The target is a putative cold shock protein from Piroplasmida.

Target sequence: MTRLNGVCKWFNNKKGYGFITLENGEDVFVHQSEIYADGFRSLHENEKVELEVIMDNNRKKAIHVTGPNGTHVTGTNSHYGRNDNDKFNDGYNRY

Starting minibinder sequence: DSESREELERRFLRLAAEFKRLARRAGSRRALEKLRTFVEAVRREGAVSRDLIEALEAEIEDVREELANQ

Structure prediction before any mutation:
């Protein structure tokens, strides 16, 4: 599968979805379940990512979304992201 | 009971029109930018997925909440 470069256009942290703009200018849908994160699965706006694109029932979607060089994404690892391995989890991106 | 492709397209158009109306009432350029993202994705793919419908419904909820707080 071909790895592509993209940039997070926007991401709805509450509902766990967003869009990634590919280098060709196309926006591709991403669900939080495809995000490779250390904890809270989210994307920060304008965050650089690597991904693959598949056709699922004639719809393009992003899969295997990582940071550059296969790293964990940055996401919204703000004060809220501190809870992913802590006692308090606010439930965002957790299903 | 799954929706046909035509039913999904009609539902998308109704939701998109509602979202546009709400976004304009809220004065939310951010919501209008998100609407363009949805529309362009459908145009490029030539189809509407249930995931896009659910996402658009969620964005409508967010704008309604924004309006209620103004």
């Amino acid at each position: 599968m071909t790895r592509l470069n993209g940039v997070c256009k926007w991401f709805n942290n509450k509902k766990g979805y967003g869009f990634i703009t590919l280098e060709n200018g196309e926006d591709v849908f991403v669900h939080q379940s495809e995000i490779y994160a250390d904890g809270f699965r989210s994307l920060h706006e304008n965050e650089k990512v690597e991904l693959e694109v598949i056709m699922d029932n004639n719809r393009k979607k992003a899969i295997h979304v990582t940071g550059p060089n296969g790293t964990h994404v940055t996401g919204t690892n703000s004060h809220y992201g501190r809870n992913d391995n802590d006692k308090f989890n606010d439930g965002y991106n957790r299903y | 009971d799954s929706e046909s492709r035509e039913e999904l397209e009609r539902r998308f158009l109704r939701l998109a029109a509602e979202f546009k109306r709400l976004a304009r009432r809220a004065g939310s350029r951010r919501a209008l930018e998100k609407l363009r993202t949805f529309v362009e994705a459908v145009r490029r793919e030539g189809a509407v997925s249930r995931d896009l419908i659910e996402a658009l419904e969620a964005e409508i909820e967010d704008v309604r909440e924004e309006l209620a707080n103004q």

All structures and effects on binding described here are computed predictions, not measurements.

The first mutant carries S49P, in a binder loop where the serine rests against target R59. It is predicted to bind more weakly than the parent sequence, meaning the best design so far, and is discarded. Proline still meets R59 and salt bridges form elsewhere, but binder E45 loses its hydrogen bond to the target K60 backbone and binder D51 leaves target F29. The rigid ring may shift its neighbours.

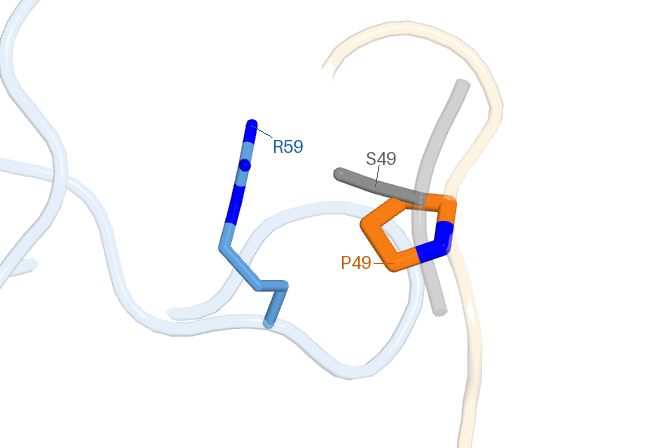
S49P beside target R59, with the old side chain in gray, the new one in orange and target residues in blue. Throughout, dashed lines are the polar contacts of just the one model drawn; the discussion ignores those that don't recur across predictions.

E45Q, E61K and D62S together remove acidic binder side chains. In helix 2, E45 contacts target R59 and K60; in helix 3, E61 forms a salt bridge with target K15 and D62 hydrogen-bonds to target N12. The combination is expected to reduce affinity sharply. Q45 keeps the old contacts, but K61 and S62 find no stable partner, and binder E65 loses its bridge to target K14. The loss of this polar patch is a plausible cause.

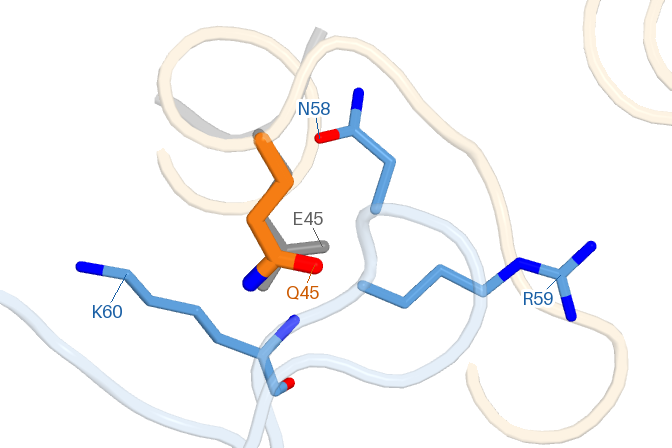
E45Q with target N58, R59 and K60.

The next mutant combines F38W, V48D and A55I. Binder F38 lies against target W10 and F19, the backbone of loop residue V48 bonds to target R59, and A55 sits against target Y17. By the model, it is far less likely to bind. No reliable bound arrangement emerges; the larger side chains may crowd the aromatic surface, though the changes cannot be separated.

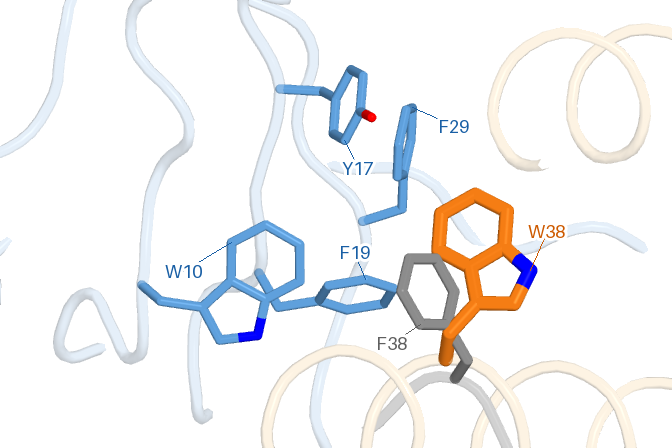
F38W with target W10, Y17, F19 and F29.

A41V enlarges a helix 2 alanine that touches target F19. This mutant is predicted to bind more tightly and becomes the parent sequence. Valine keeps F19 and also reaches target D27, suggesting that its branched side chain fills space that alanine leaves open. Elsewhere, binder D62 gains a salt bridge with target K14, while binder A58 loses contact with target Y17.

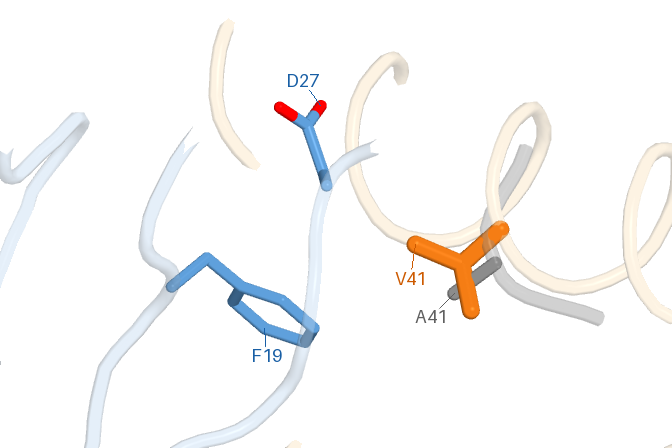
A41V beside target F19 and D27.

In helix 2, K34R replaces a lysine that lies against target W10. The change is expected to reduce affinity and is not kept. Arginine preserves both the positive charge and the W10 contact, so the contacts do not explain the decline.

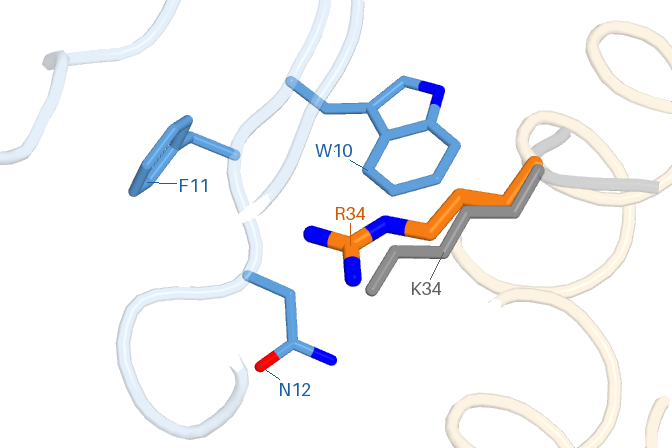
K34R with target W10, F11 and N12.

K34W puts an aromatic ring in place of the same lysine next to target W10. Predicted binding is much weaker. The model cannot place this binder with confidence, perhaps because a rigid indole does not fit where a flexible chain does.

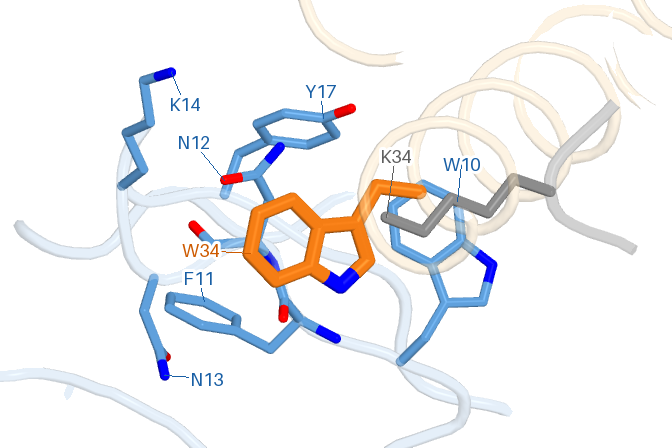
K34W laid onto the parent's pose, with target W10, F11, N12, N13, K14 and Y17.

E33R reverses the charge of a helix 2 glutamate that sits near another acid, the target's E45. Expected affinity is essentially unchanged, and the parent sequence keeps E33. Arginine forms a salt bridge with target E45 and a hydrogen bond to the target K9 backbone. The cost of desolvating and ordering it may offset these gains.

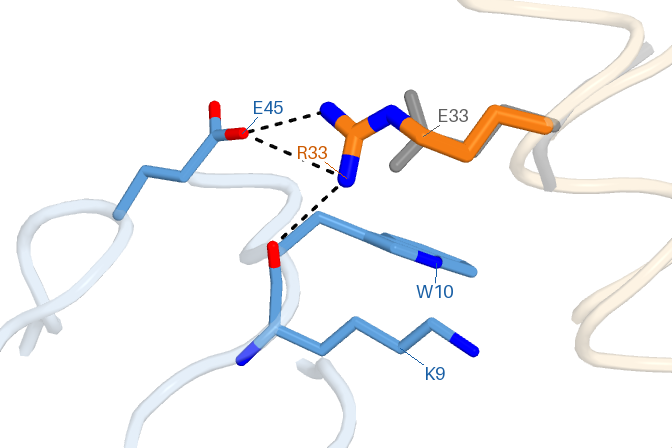
E33R with target K9, W10 and E45.

K34Q and E45R alter the binder lysine on target W10 and the binder glutamate that bonds to the target K60 backbone. The pair is predicted to bind far more weakly. Q34 stays on W10, but R45 only grazes target R59, binder T37 no longer rests on W10, and salt bridges to target K15 and K61 disappear. Repulsion between R45 and the target's basic R59–K61 stretch may contribute.

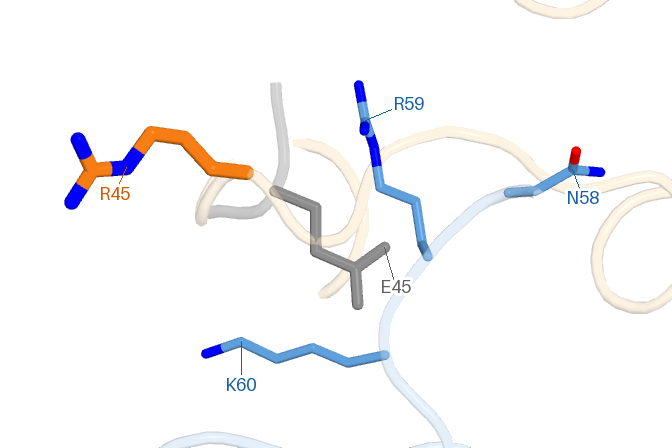
Binder E45R with target N58, R59 and K60.

L52Y exchanges a helix 3 leucine that contacts target F19. By the model, binding becomes much less likely. No dependable complex is obtained, possibly because tyrosine is too long, or its hydroxyl too polar, for this hydrophobic site.

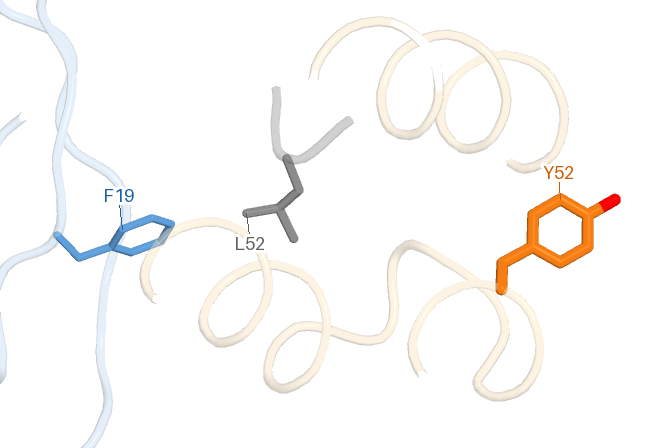
L52Y laid onto the parent's pose, beside target F19.

S49A removes the hydroxyl from the loop serine lying against target R59. The mutant is predicted to bind about as tightly as the parent sequence, which is retained. Alanine only brushes R59, while binder D51 trades its contact with target F29 for a salt bridge to R59. The hydroxyl appears dispensable.

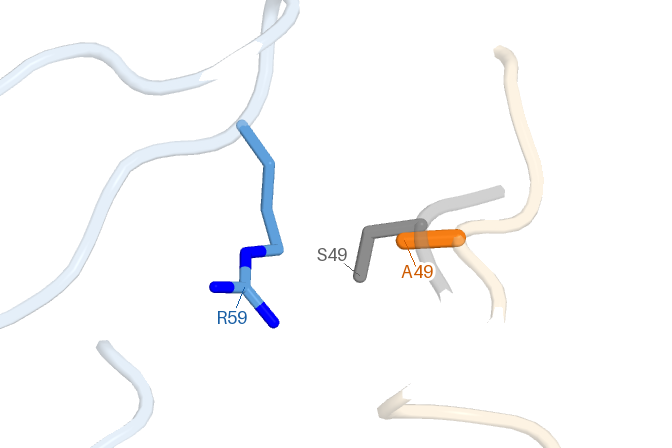
S49A beside target R59.

E45V and A55G replace the binder glutamate bonded to the target K60 backbone and the helix 3 alanine that both touches target Y17 and bonds to it through the backbone. Together they are expected to reduce affinity greatly. The binding mode becomes uncertain. Valine offers no side-chain hydrogen bond and glycine can loosen a helix, so either could be responsible.

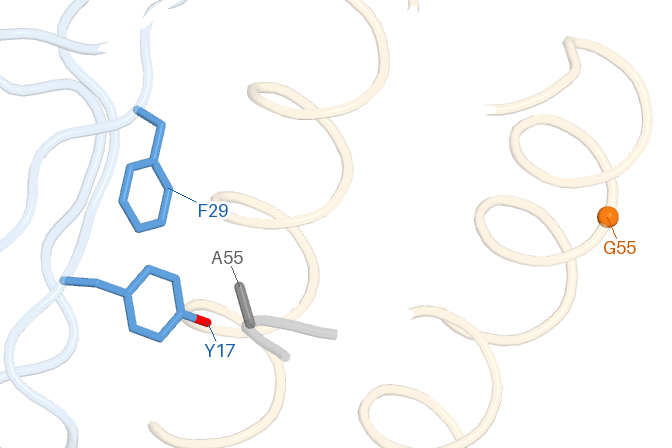
A55G laid onto the parent's pose, with target Y17 and F29.

K34E reverses the charge of the binder lysine on target W10. This mutant is far less likely to bind, by the model, and has no well-defined placement. A carboxylate is probably a poor partner for the electron-rich indole face, which generally favors cations.

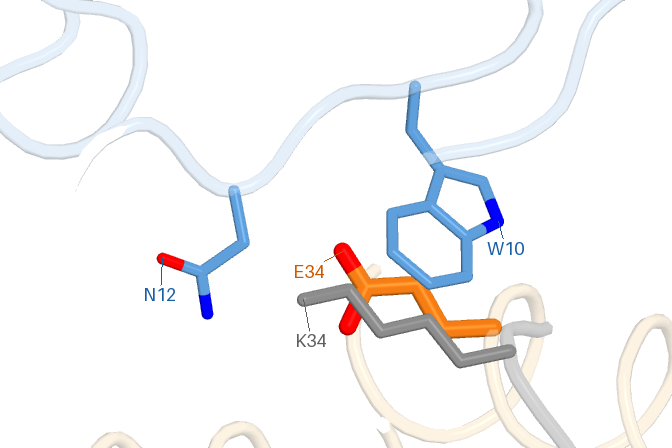
K34E with target W10 and N12.

F38M substitutes a flexible chain for the helix 2 ring that contacts target W10 and F19. A large loss of affinity is predicted. Methionine touches both residues and target Y17 as well, but the hydrogen bonds from binder T37 to target K9 and from binder E45 to target K60 are lost. The phenyl ring may seat the helix in a way that methionine cannot.

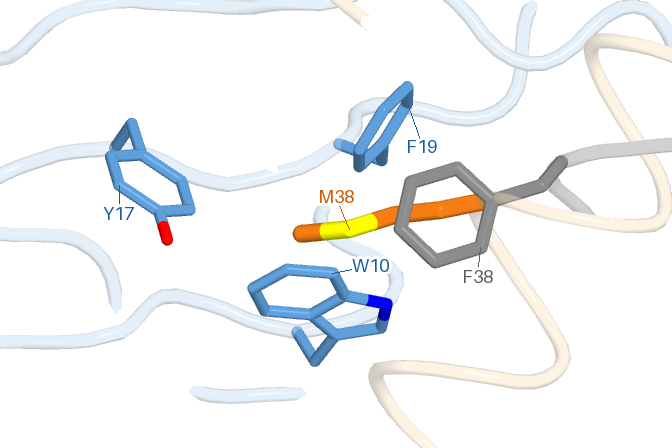
F38M with target W10, Y17 and F19.

T37M, V41R and R50A come together. Binder T37 hydrogen-bonds to target K9 and W10 and, like V41, touches target F19 and D27; R50 in helix 3 has no lasting partner. The mutant is predicted to bind much more weakly. It yields no trustworthy complex, plausibly because long side chains at 37 and 41 overfill a closely fitted surface.

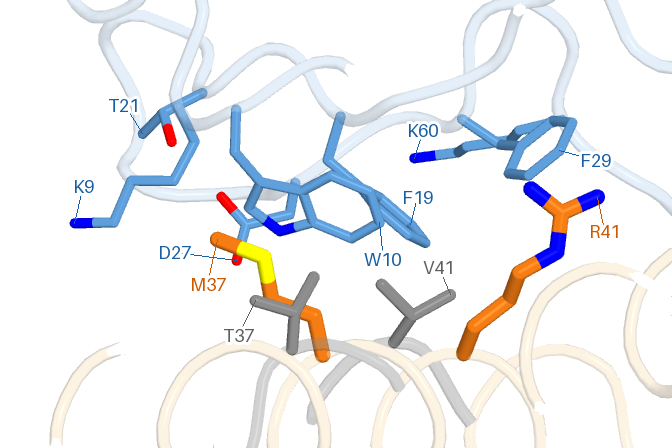
T37M and V41R with target K9, W10, F19, T21, D27, F29 and K60.

D51N and L52M are adjacent in helix 3, where D51 touches target F29 and pairs with target K61, and L52 meets target F19. These changes are expected to reduce affinity. N51 and M52 keep their respective aromatic partners, but neutral asparagine cannot maintain the salt bridge, which may account for the decline.

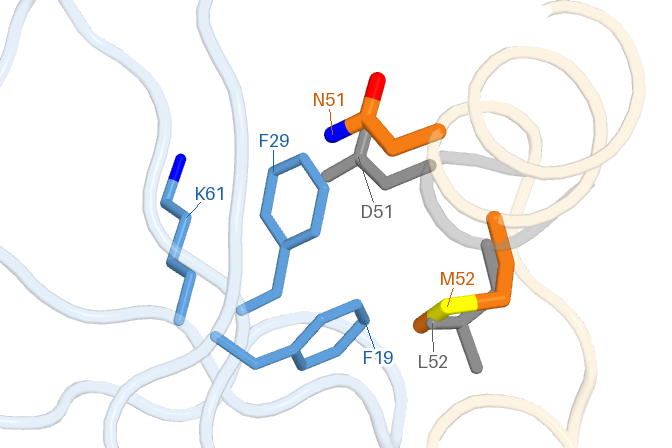
D51N and L52M with target F19, F29 and K61.

K34R, L52M and A58G alter binder residues that rest on target W10, F19 and K15, respectively. The mutant is predicted to bind more tightly, and all three changes join V41 in the parent sequence. R34 and M52 keep the old contacts, while G58 lightly touches target K15 and Y17. Binder E59 gains a backbone hydrogen bond to Y17, and binder T37 loses its bond to target K9. Because K34R and L52M each appeared in a less favorable mutant, glycine may be helping by letting helix 3 approach more closely, but it is not tested alone.

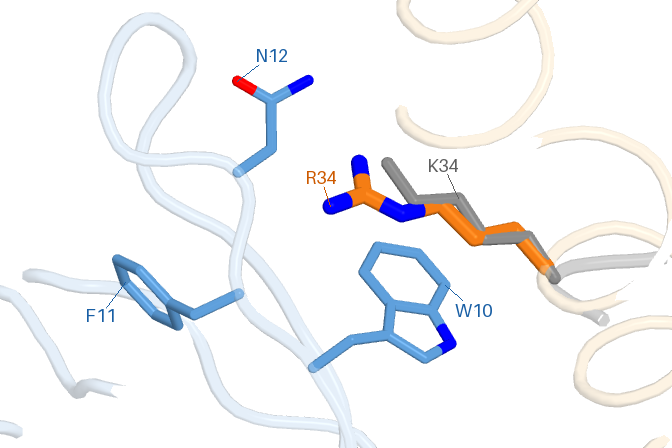
K34R with target W10, F11 and N12.

A55R and G58V enlarge small helix 3 residues: A55 sits on target Y17, and G58 skims target K15 and Y17. Expected affinity falls steeply. The model finds no convincing bound position, consistent with too little room for bulk along this face of the helix.

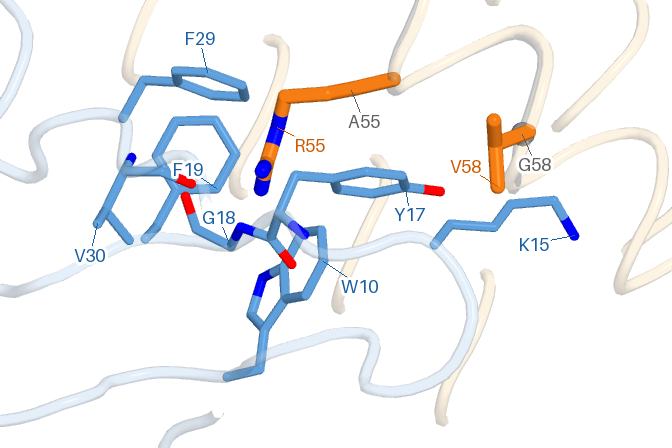
G58V and A55R laid onto the parent's pose, with target W10, K15, Y17, G18, F19, F29 and V30.

Another mutant combines R34S, M52Y and E59S. Binder R34 contacts target W10, M52 contacts target F19, and E59 lies against target W10 and Y17 while hydrogen-bonding to N12 and Y17. By the model, this design is far less likely to bind, and its placement is unresolved. Tyrosine at 52 is already unfavorable alone, and the short serines probably give up further contacts.

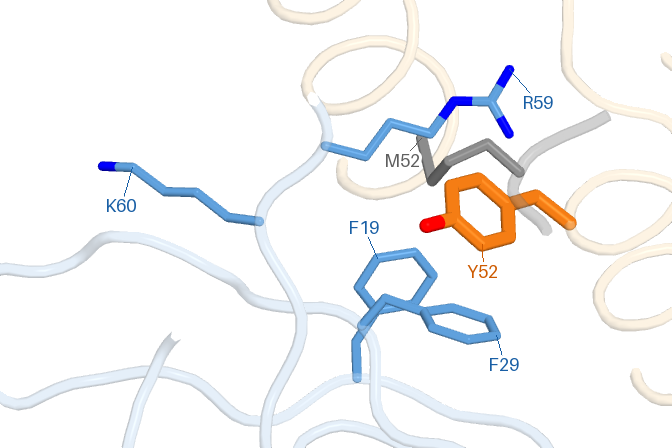
M52Y with target F19, F29, R59 and K60.

E45D and S49A shorten binder residues that both touch target R59; E45 also forms a salt bridge with it, rests on target K60 and bonds to the K60 backbone. The pair is expected to enhance affinity and is kept. Both new residues still meet R59, and D45 retains the backbone bond without the salt bridge. Binder R44 gains a bond to the target D27 backbone but nears the like-charged K60, and binder T37 switches its hydrogen bond from target W10 to K9. S49A was neutral in an earlier parent sequence, so aspartate may be reseating helix 2, although a joint effect is possible.

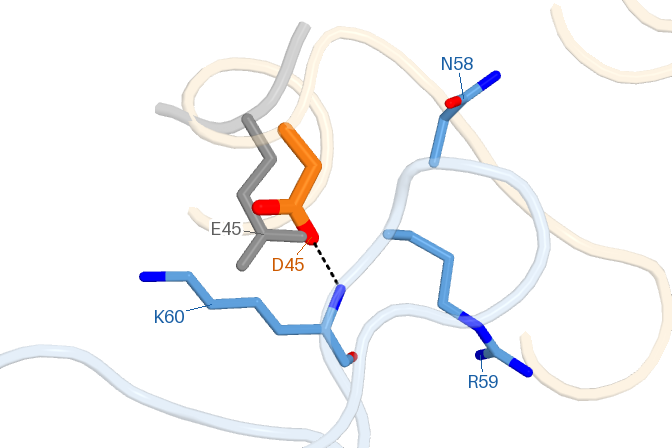
Binder E45D with target N58, R59 and K60.

This last mutant is the best design overall. It carries K34R, A41V, E45D, S49A, L52M and A58G, and is predicted to bind far more tightly than the starting design, with a confidently modelled interface.

Final sequence: DSESREELERRFLRLAAEFKRLARRAGSRRALERLRTFVEVVRRDGAVARDMIEALEGEIEDVREELANQ

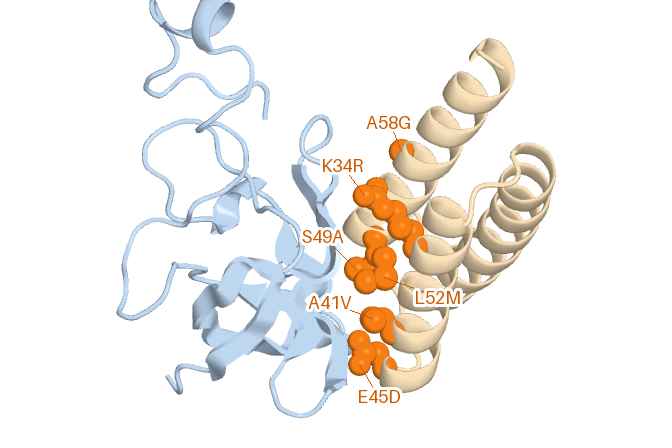
The final complex, with the target in pale blue, the binder in pale orange and side chains that differ from the start as orange spheres.

The predictions favor a binder that fits closely over the target's aromatic residues W10, Y17, F19 and F29. On binder helix 2, that means lysine or, in some combinations, arginine at 34 against W10, phenylalanine at 38 across W10 and F19, and compact residues such as T37 and V41 over F19 and D27. On helix 3, it means leucine or methionine at 52 and small residues at 55 and 58, near target Y17 and K15.

Around this core, the favored designs keep acidic binder residues at 45 and 51, facing target R59–K61, and at 59, 61 and 62, near target N12, K15 and Y17. Serine or alanine suits binder position 49. Single changes argue against tryptophan or glutamate at 34, methionine at 38, proline at 49 and tyrosine at 52. Combined changes suggest, less directly, avoiding bulk at 37, 41, 55 and 58 and the removal or reversal of those acidic charges.